The surface this binder covers is a stretch of β-strands, the loops beside them and one spot on a helix, on an SMI1/KNR4 family protein from Flavobacteriaceae. Every structure and outcome here is predicted, and none comes from a binding measurement.

The target sequence, which may be one domain of the protein, is: MEYKFKKYDINSSNISDKNKEFEYSIDYDSLNKNEKPLYHFGSRLWTPQKIQELIDESIALEGTEELEYQVEGGHLGIIVTKTDGVAFFDLTNREKEEEDFIWAFDKFIEFLQDFKKFVQENY

The starting design, a 66-residue minibinder, is: SGFVDFYFFYLMIMKKMKNASRAELEALYDELYAEVERRDGGPDSLSPEDRAYLDDLVDALARRLQ

Predicted complex (target, then binder):
Amino acid sequence: MEYKFKKYDINSSNISDKNKEFEYSIDYDSLNKNEKPLYHFGSRLWTPQKIQELIDESIALEGTEELEYQVEGGHLGIIVTKTDGVAFFDLTNREKEEEDFIWAFDKFIEFLQDFKKFVQENY
Amino acid sequence: SGFVDFYFFYLMIMKKMKNASRAELEALYDELYAEVERRDGGPDSLSPEDRAYLDDLVDALARRLQ
């Protein structure tokens, strides 16, 4: 696994632990340059169930079907296909109008399975 | 569920148009119409930048459907 997952404390200045909020994401420094937009994958709303739902919807694709997924927060768009791979879009960079990088479908599934395990162990 | 970011919707439609048949283009036009209607206020709910993207989509689909 070439990337590292990270649990971020969103309200680090808060004295009380019960007011802390956490985000599950990828460590920015572990990302290759062309994959830096994956940093936007982080969300407070990730749960093992939500990750599994994305896995299941992706696996259920048939033929040339596409699954369009926008990560919570609106900064990362993902177009999942089995035939053309998985395209990632940094939605904060509108001048480009093309994908920032592409993963193989199986790589995307492995990533989600690893991320689910991370979230389960840190939930 | 529809798209939260209209720019991502724009990118999706542009990508699908590349090799679309006429029937697929007609479905994309319906999808564009449905996405705009899903938003409270319709096209007026869009920022000026997003409205420009909408206008580009309408023009591109119209040219392909001629």
């Amino acid at each position: 696994m070439e990337y590292k997952f990270k649990k971020y404390d969103i309200n680090s200045s808060n004295i009380s632990d019960k007011n802390k909020e956490f985000e599950y994401s990828i460590d920015y420094d572990s990302l290759n340059k062309n994959e830096k937009p994956l940093y936007h994958f982080g969300s407070r709303l990730w749960t093992p169930q939500k990750i599994q739902e994305l896995i299941d919807e992706s696996i259920a694709l048939e033929g040339t079907e596409e699954l369009e997924y926008q990560v919570e927060g609106g900064h990362l768009g993902i177009i999942v296909t089995k035939t053309d791979g998985v395209a990632f879009f940094d939605l904060t960079n509108r001048e480009k109008e093309e994908e920032d990088f592409i993963w193989a479908f199986d790589k995307f599934i492995e990533f989600l399975q690893d991320f689910k395990k991370f979230v389960q162990e840190n939930y | 569920s529809g798209f939260v970011d209209f720019y991502f919707f724009y990118l999706m439609i542009m990508k699908k148009m590349k090799n679309a048949s006429r029937a697929e283009l007609e479905a994309l036009y319906d999808e564009l119409y449905a996405e705009v209607e899903r938003r409270d206020g319709g096209p007026d709910s869009l920022s000026p930048e997003d409205r420009a993207y909408l206008d580009d989509l309408v023009d591109a689909l119209a040219r392909r459907l001629q």

Each candidate carries mutations in the binder and is compared with the baseline, the best design so far. The starting design is the first baseline, and it has no reliable placement on the target.

The first candidate is Gly2→Ala, in the binder's opening loop, where no contacts can yet be assigned. Predicted binding is essentially unchanged. The placement stays uncertain, and the mutation is dropped.

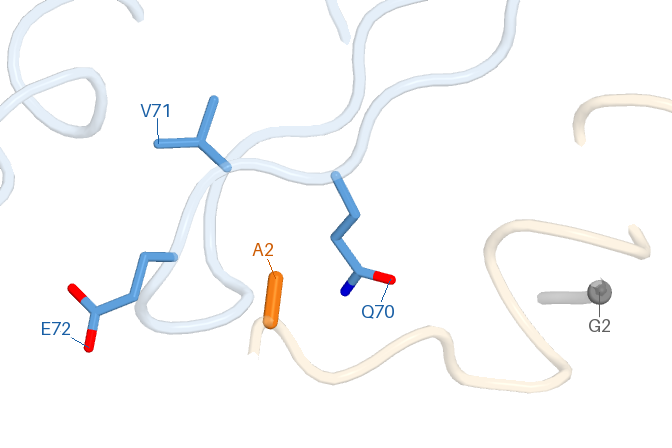
Gly2→Ala near the target's Gln70, Val71 and Glu72, with the old binder overlaid on the new pose, the old residue in gray, the new in orange and the target in blue. Only one of the repeated predictions is pictured each time, with dashes for its possible hydrogen bonds; the text follows the consensus of the predictions, so the two can differ.

Met12→Ile + Asp56→His alters helices 1 and 3, again with no known contacts to begin from. The pair is predicted to improve binding and becomes the baseline. A defined pose emerges, with Ile12 against the target's Glu68 and His56 making no lasting contact. The stiffer, branched isoleucine may help seat helix 1, though neither mutation is tested alone.

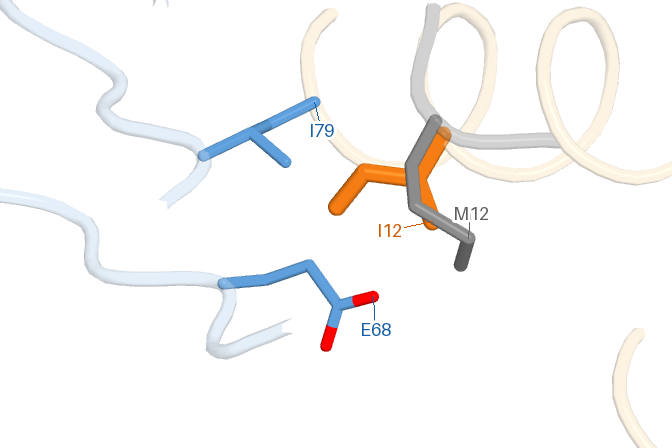
Met12→Ile with the target's Glu68 and Ile79.

Tyr7→Gln replaces a helix 1 ring that rests on the target's Leu91, Arg94 and Glu97. It is predicted to improve binding and is kept. Gln7 still lies against Leu91 and now hydrogen-bonds to its backbone. The binder's Asp5 gains a hydrogen bond to the target's Gln70, while Asp5 and Asp50 lose salt bridges to the target's Arg94. A slimmer polar side chain probably suits the exposed backbone of this target loop.

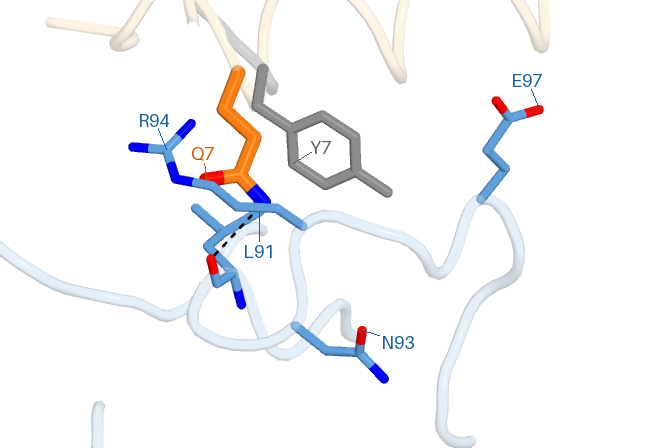
Tyr7→Gln with the target's Leu91, Asn93, Arg94 and Glu97.

Lys16→Arg changes a helix 1 residue that only grazes the target's Glu68. Predicted binding stays about level, so the baseline stands. Arg16 does form a salt bridge with Glu68, but exposed ion pairs compete with water and may add little.

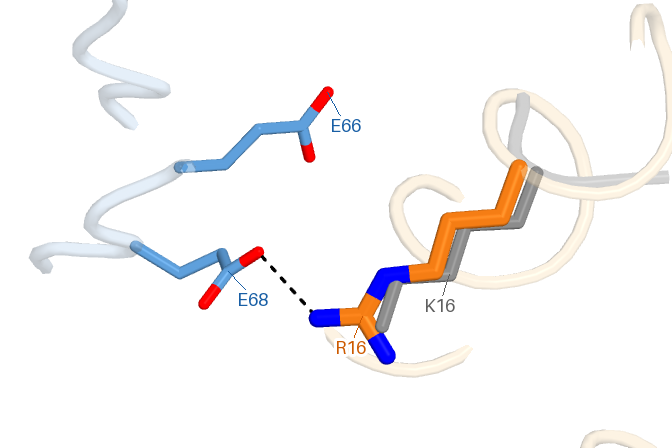
Lys16→Arg with the target's Glu66 and Glu68.

Phe8→Tyr adds a hydroxyl to a helix 1 ring nestled among the target's Gln70, Gly77, Ile78, Ile79, Phe89 and Leu91. This is predicted to impair binding severely, and it is rejected. The binder loses its defined pose, plausibly because this largely nonpolar pocket offers the hydroxyl neither room nor a partner.

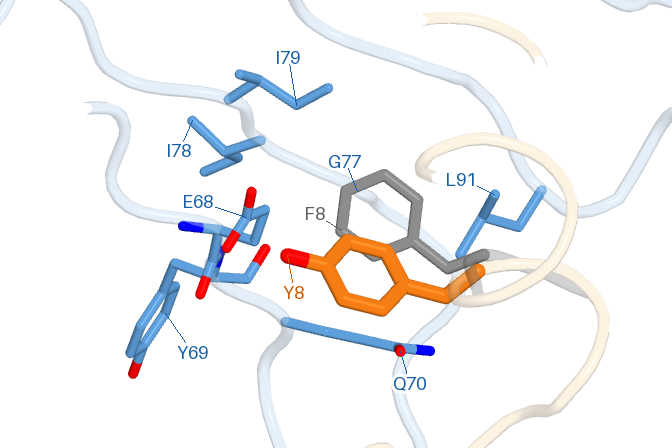
Phe8→Tyr, overlaid on the baseline pose, with the target's Gln70, Gly77, Ile78, Ile79 and Leu91.

In Val4→Tyr + Asp50→Trp, the loop valine only brushes the target's Gln70, and the helix 3 aspartate only brushes its Arg94. The candidate is predicted to impair binding greatly and is discarded. No dependable pose remains. Large rings may crowd these edges, but the faint original contacts do not explain the loss.

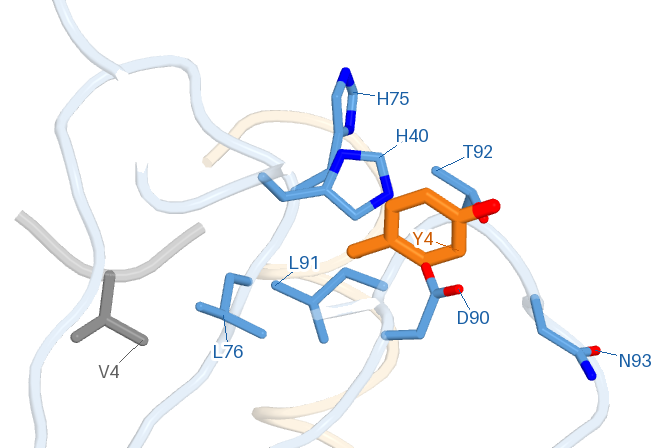
Val4→Tyr, overlaid on the baseline pose, with the target's His75, Leu76, Asp90 and Leu91.

Next comes Ser1→Gly + Gln7→Asp + Tyr53→Phe. Ser1 skims the target's Glu57, Gln7 bonds to the backbone of its Leu91, and Tyr53, in helix 3, leans on its Arg94. Together the mutations are predicted to impair binding, and they are set aside. The placement becomes uncertain. Aspartate is shorter than glutamine and lacks its hydrogen-bond donor, which could matter, although the other changes may contribute.

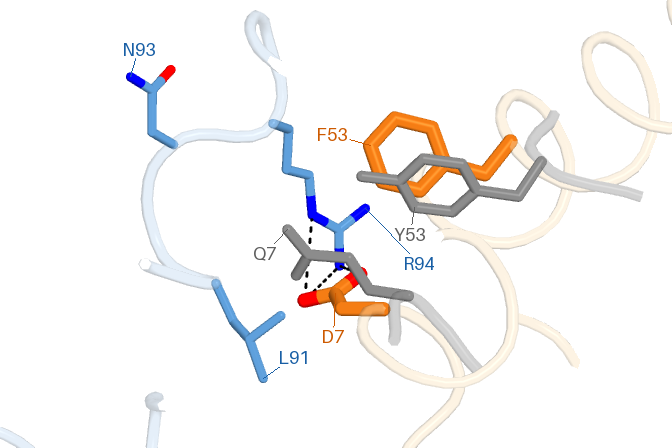
Gln7→Asp and Tyr53→Phe with the target's Leu91, Asn93 and Arg94.

Tyr53→Gln exchanges that ring on the target's Arg94 for an amide. The exchange is predicted to improve binding and joins the baseline. Gln53 hydrogen-bonds to Arg94, and the binder's Asp50 recovers its salt bridge there. The binder's Phe8 also reaches the target's Glu68, and its Lys15 pairs with the target's Glu66. Arg94 seems better served by a flexible acceptor than by a ring.

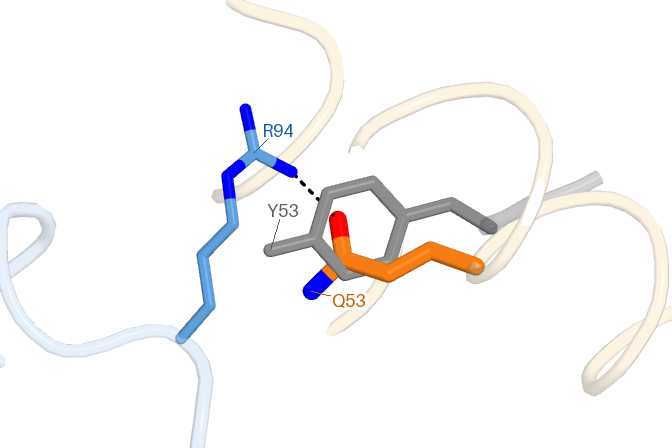
Tyr53→Gln with the target's Arg94.

Phe3→Tyr + Asp5→Leu + Tyr10→Phe spans the opening loop and helix 1. Phe3 lies over the target's Gln70, Glu72 and Gly73, Asp5 bonds to Gln70 through both backbone and side chain, and Tyr10 hydrogen-bonds to the target's Glu97. The set is predicted to impair binding sharply and is not kept. Tyr3 has no steady contact, Leu5 retains the backbone bond but otherwise just leans on Gln70, and Phe10 touches Glu97 without bonding. The binder's His56 gains a bond to Glu97, while its Lys15 loses the target's Glu66. The missing side-chain hydrogen bonds are plausible causes, though blame cannot be divided.

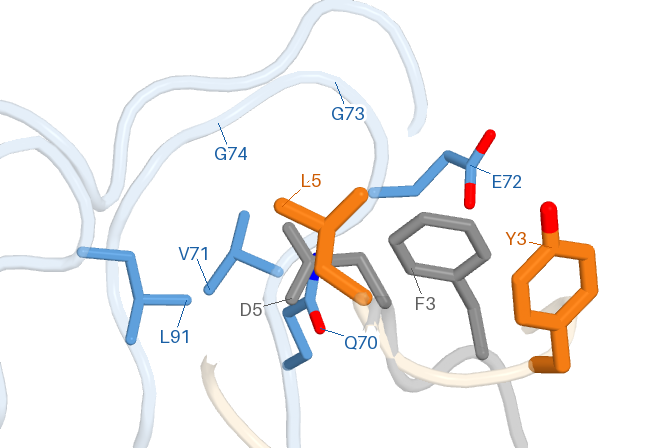
Asp5→Leu and Phe3→Tyr with the target's Gln70, Glu72, Gly73 and Leu91.

Asp5→Asn + Ile12→Arg changes the aspartate bonded to the target's Gln70 and the isoleucine resting on its Glu68. This too is predicted to impair binding heavily, leaving the baseline in place. Asn5 keeps the backbone bond to Gln70 but turns toward the target's Gly74 and Leu91. Arg12 forms a salt bridge with Glu68 and touches the target's Ile79, and the binder's Lys15 switches from the target's Glu66 to Glu99. Meanwhile the binder's Phe3 leaves Gln70, and its Gln7 loses the bond to Leu91. The new contacts apparently fail to repay those displaced.

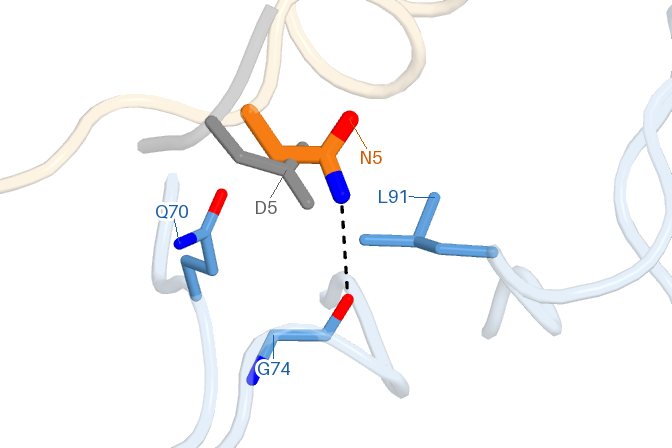
Asp5→Asn with the target's Gln70, Gly74 and Leu91.

Glu49→Asp shortens a helix 3 acid lying against the target's Arg94. Binding is predicted to stay much the same, and Glu49 remains. Asp49 makes the same contact with the same charge, so length seems to matter little here.

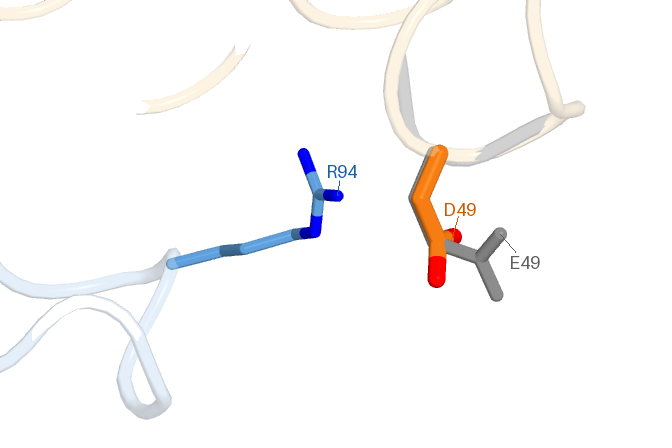
Glu49→Asp with the target's Arg94.

Phe3→Val + Phe8→Tyr alters the ring over the target's Gln70, Glu72 and Gly73 and the ring in its Gly77–Ile79 pocket. The combination is predicted to impair binding drastically and is dropped. The pose is lost, as it is with Tyr8 alone, so that mutation may suffice and Val3 cannot be judged.

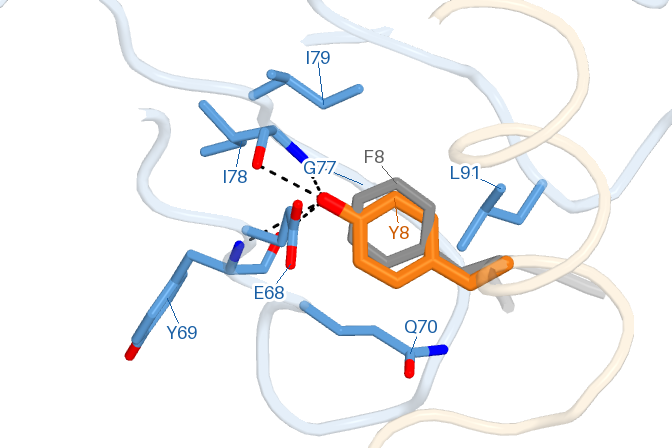
Phe8→Tyr with the target's Glu68, Gln70, Gly77, Ile78, Ile79 and Leu91.

Lys15→Tyr replaces a helix 1 lysine that pairs with the target's Glu66 and lies along its Ile79. Despite giving up a charge, it is predicted to improve binding, and it enters the baseline. Tyr15 covers Ile79 and the target's Phe89. The binder's Met14 and His56 now meet the target's Glu97, and its Lys18 pairs with the target's Glu99. Burying nonpolar surface is probably worth more here than the old salt bridge.

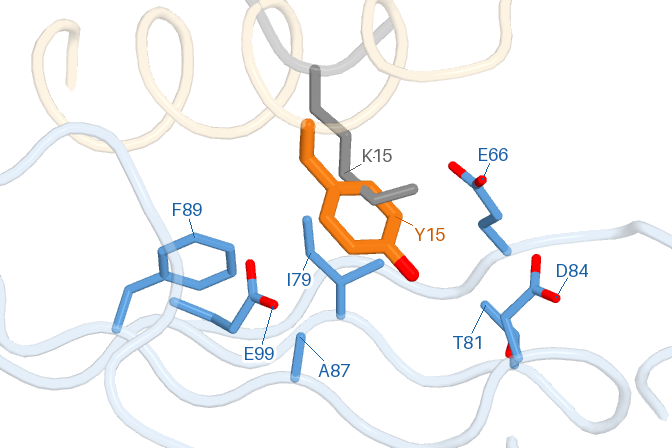
Lys15→Tyr with the target's Glu66, Ile79, Ala87, Phe89 and Glu99.

In Met14→Leu + Lys18→Arg + Asp40→Tyr, Met14 rests on the target's Glu97 and Lys18 pairs with its Glu99, while Asp40, in helix 2, has no stable partner on the target. These mutations are predicted to improve binding, and all are carried forward. Leu14 and Arg18 keep the old contacts, Tyr40 makes none that persists, and the binder's His56 loses its bond to Glu97. The contacts do not explain the gain.

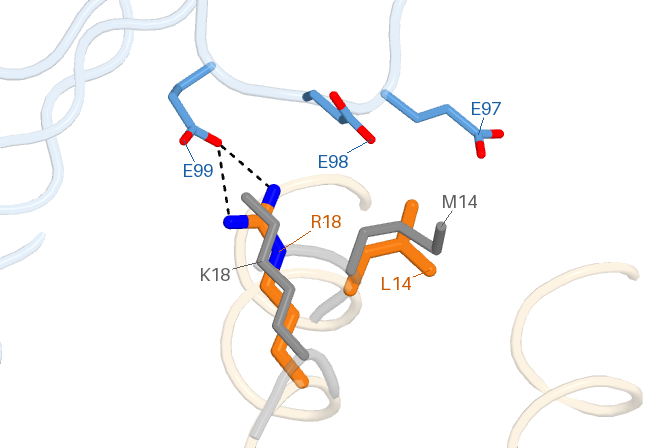
Lys18→Arg and Met14→Leu with the target's Glu97, Glu98 and Glu99.

Leu11→Met + Glu49→Arg changes a helix 1 leucine seated on the target's Phe89 and Glu97, and the acid beside its Arg94. The pair is predicted to impair binding badly and is rejected. Met11 shifts to the target's Leu91, and Arg49 puts positive charge next to Arg94. The binder's Gln7 bonds to Arg94 instead of Leu91, its Tyr10 leaves Glu97, and its Lys16 loses a salt bridge to the target's Glu68. Repulsion and altered packing could both be responsible.

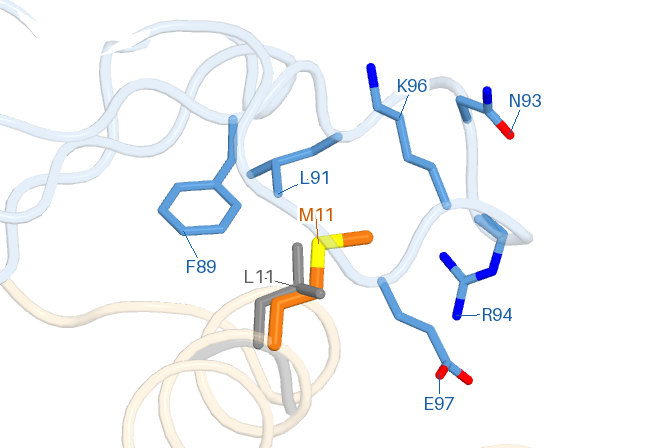
Leu11→Met with the target's Phe89, Leu91, Arg94 and Glu97.

Phe8→Trp + Tyr10→Asn enlarges the ring in the target's Gly77–Ile79 pocket and shortens the residue bonded to its Glu97. It is predicted to impair binding by a wide margin, so the baseline holds. Trp8 still occupies the pocket, but Asn10 has no lasting contact. The binder's Asp5 loses its backbone bond to the target's Gln70, and its Arg18 moves from the target's Glu99 to Glu66 and Asp84. The bigger ring may displace the helix, or the lost Glu97 bond may be the main cost.

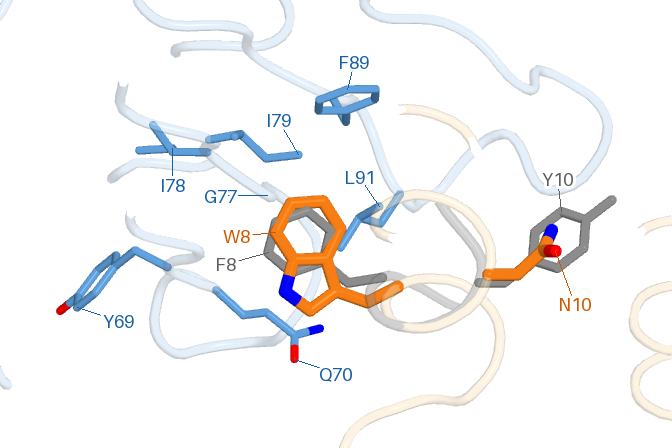
Phe8→Trp and Tyr10→Asn with the target's Gln70, Gly77, Ile79, Phe89 and Leu91.

Lys16→Arg + Gln53→Glu changes a lysine now paired with the target's Glu66 and Glu68, and the glutamine bonded to its Arg94. This candidate is predicted to improve binding and becomes the baseline. Arg16 keeps the same partners, while the binder's Glu53 forms a salt bridge with Arg94. The added negative charge is the likelier cause, since Arg16 alone makes little difference on an earlier baseline, but Glu53 is not tested separately.

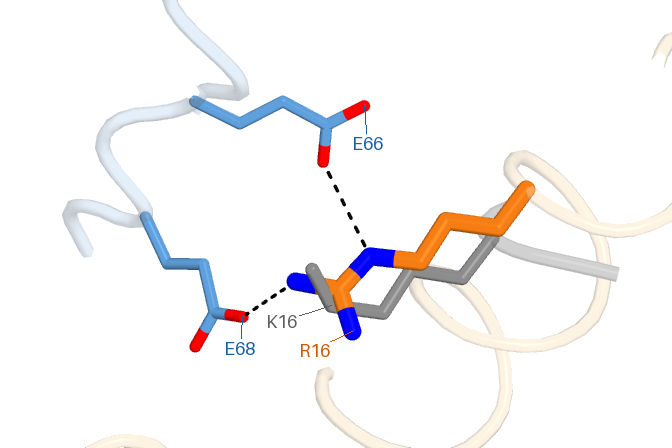
Lys16→Arg with the target's Glu66 and Glu68.

That candidate is the best overall, with a confidently modelled interface and far better predicted binding than the start. It differs from the start by Tyr7→Gln + Met12→Ile + Met14→Leu + Lys15→Tyr + Lys16→Arg + Lys18→Arg + Asp40→Tyr + Tyr53→Glu + Asp56→His.

Its sequence is: SGFVDFQFFYLIILYRMRNASRAELEALYDELYAEVERRYGGPDSLSPEDRAELDHLVDALARRLQ

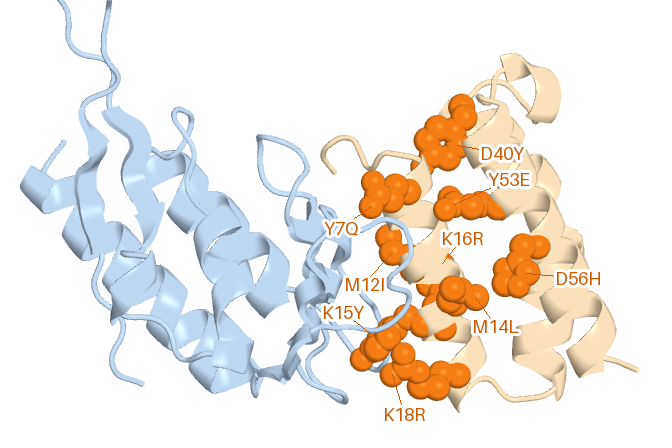
The final complex, with the target in pale blue, the binder in pale orange and the side chains that differ from the start as orange spheres.

For this target, the predictions favor a helix that lays nonpolar side chains across the strands. The binder's Phe8 fills the pocket around the target's Gly77, Ile78, Ile79, Phe89 and Leu91. Its Leu11, Ile12 and Tyr15 extend that cover, with the ring at position 15 preferred to lysine.

Around this core, the favored designs place hydrogen-bonding groups: Asp5 for the target's Gln70, Gln7 for its Leu91 backbone and Tyr10 for its Glu97. They also match charges, with arginines at binder positions 16, 18 and 39 facing the target's Glu66, Glu68 and Glu99, and acids at 49, 50 and 53 around its Arg94.

The clearest thing to avoid is tyrosine at binder position 8. On weaker evidence, drawn from combined mutations, the predictions also disfavor tryptophan there, bulky rings at 4 and 50, positive charge beside the target's Arg94, and losing the side-chain hydrogen bonds at 5, 7 and 10.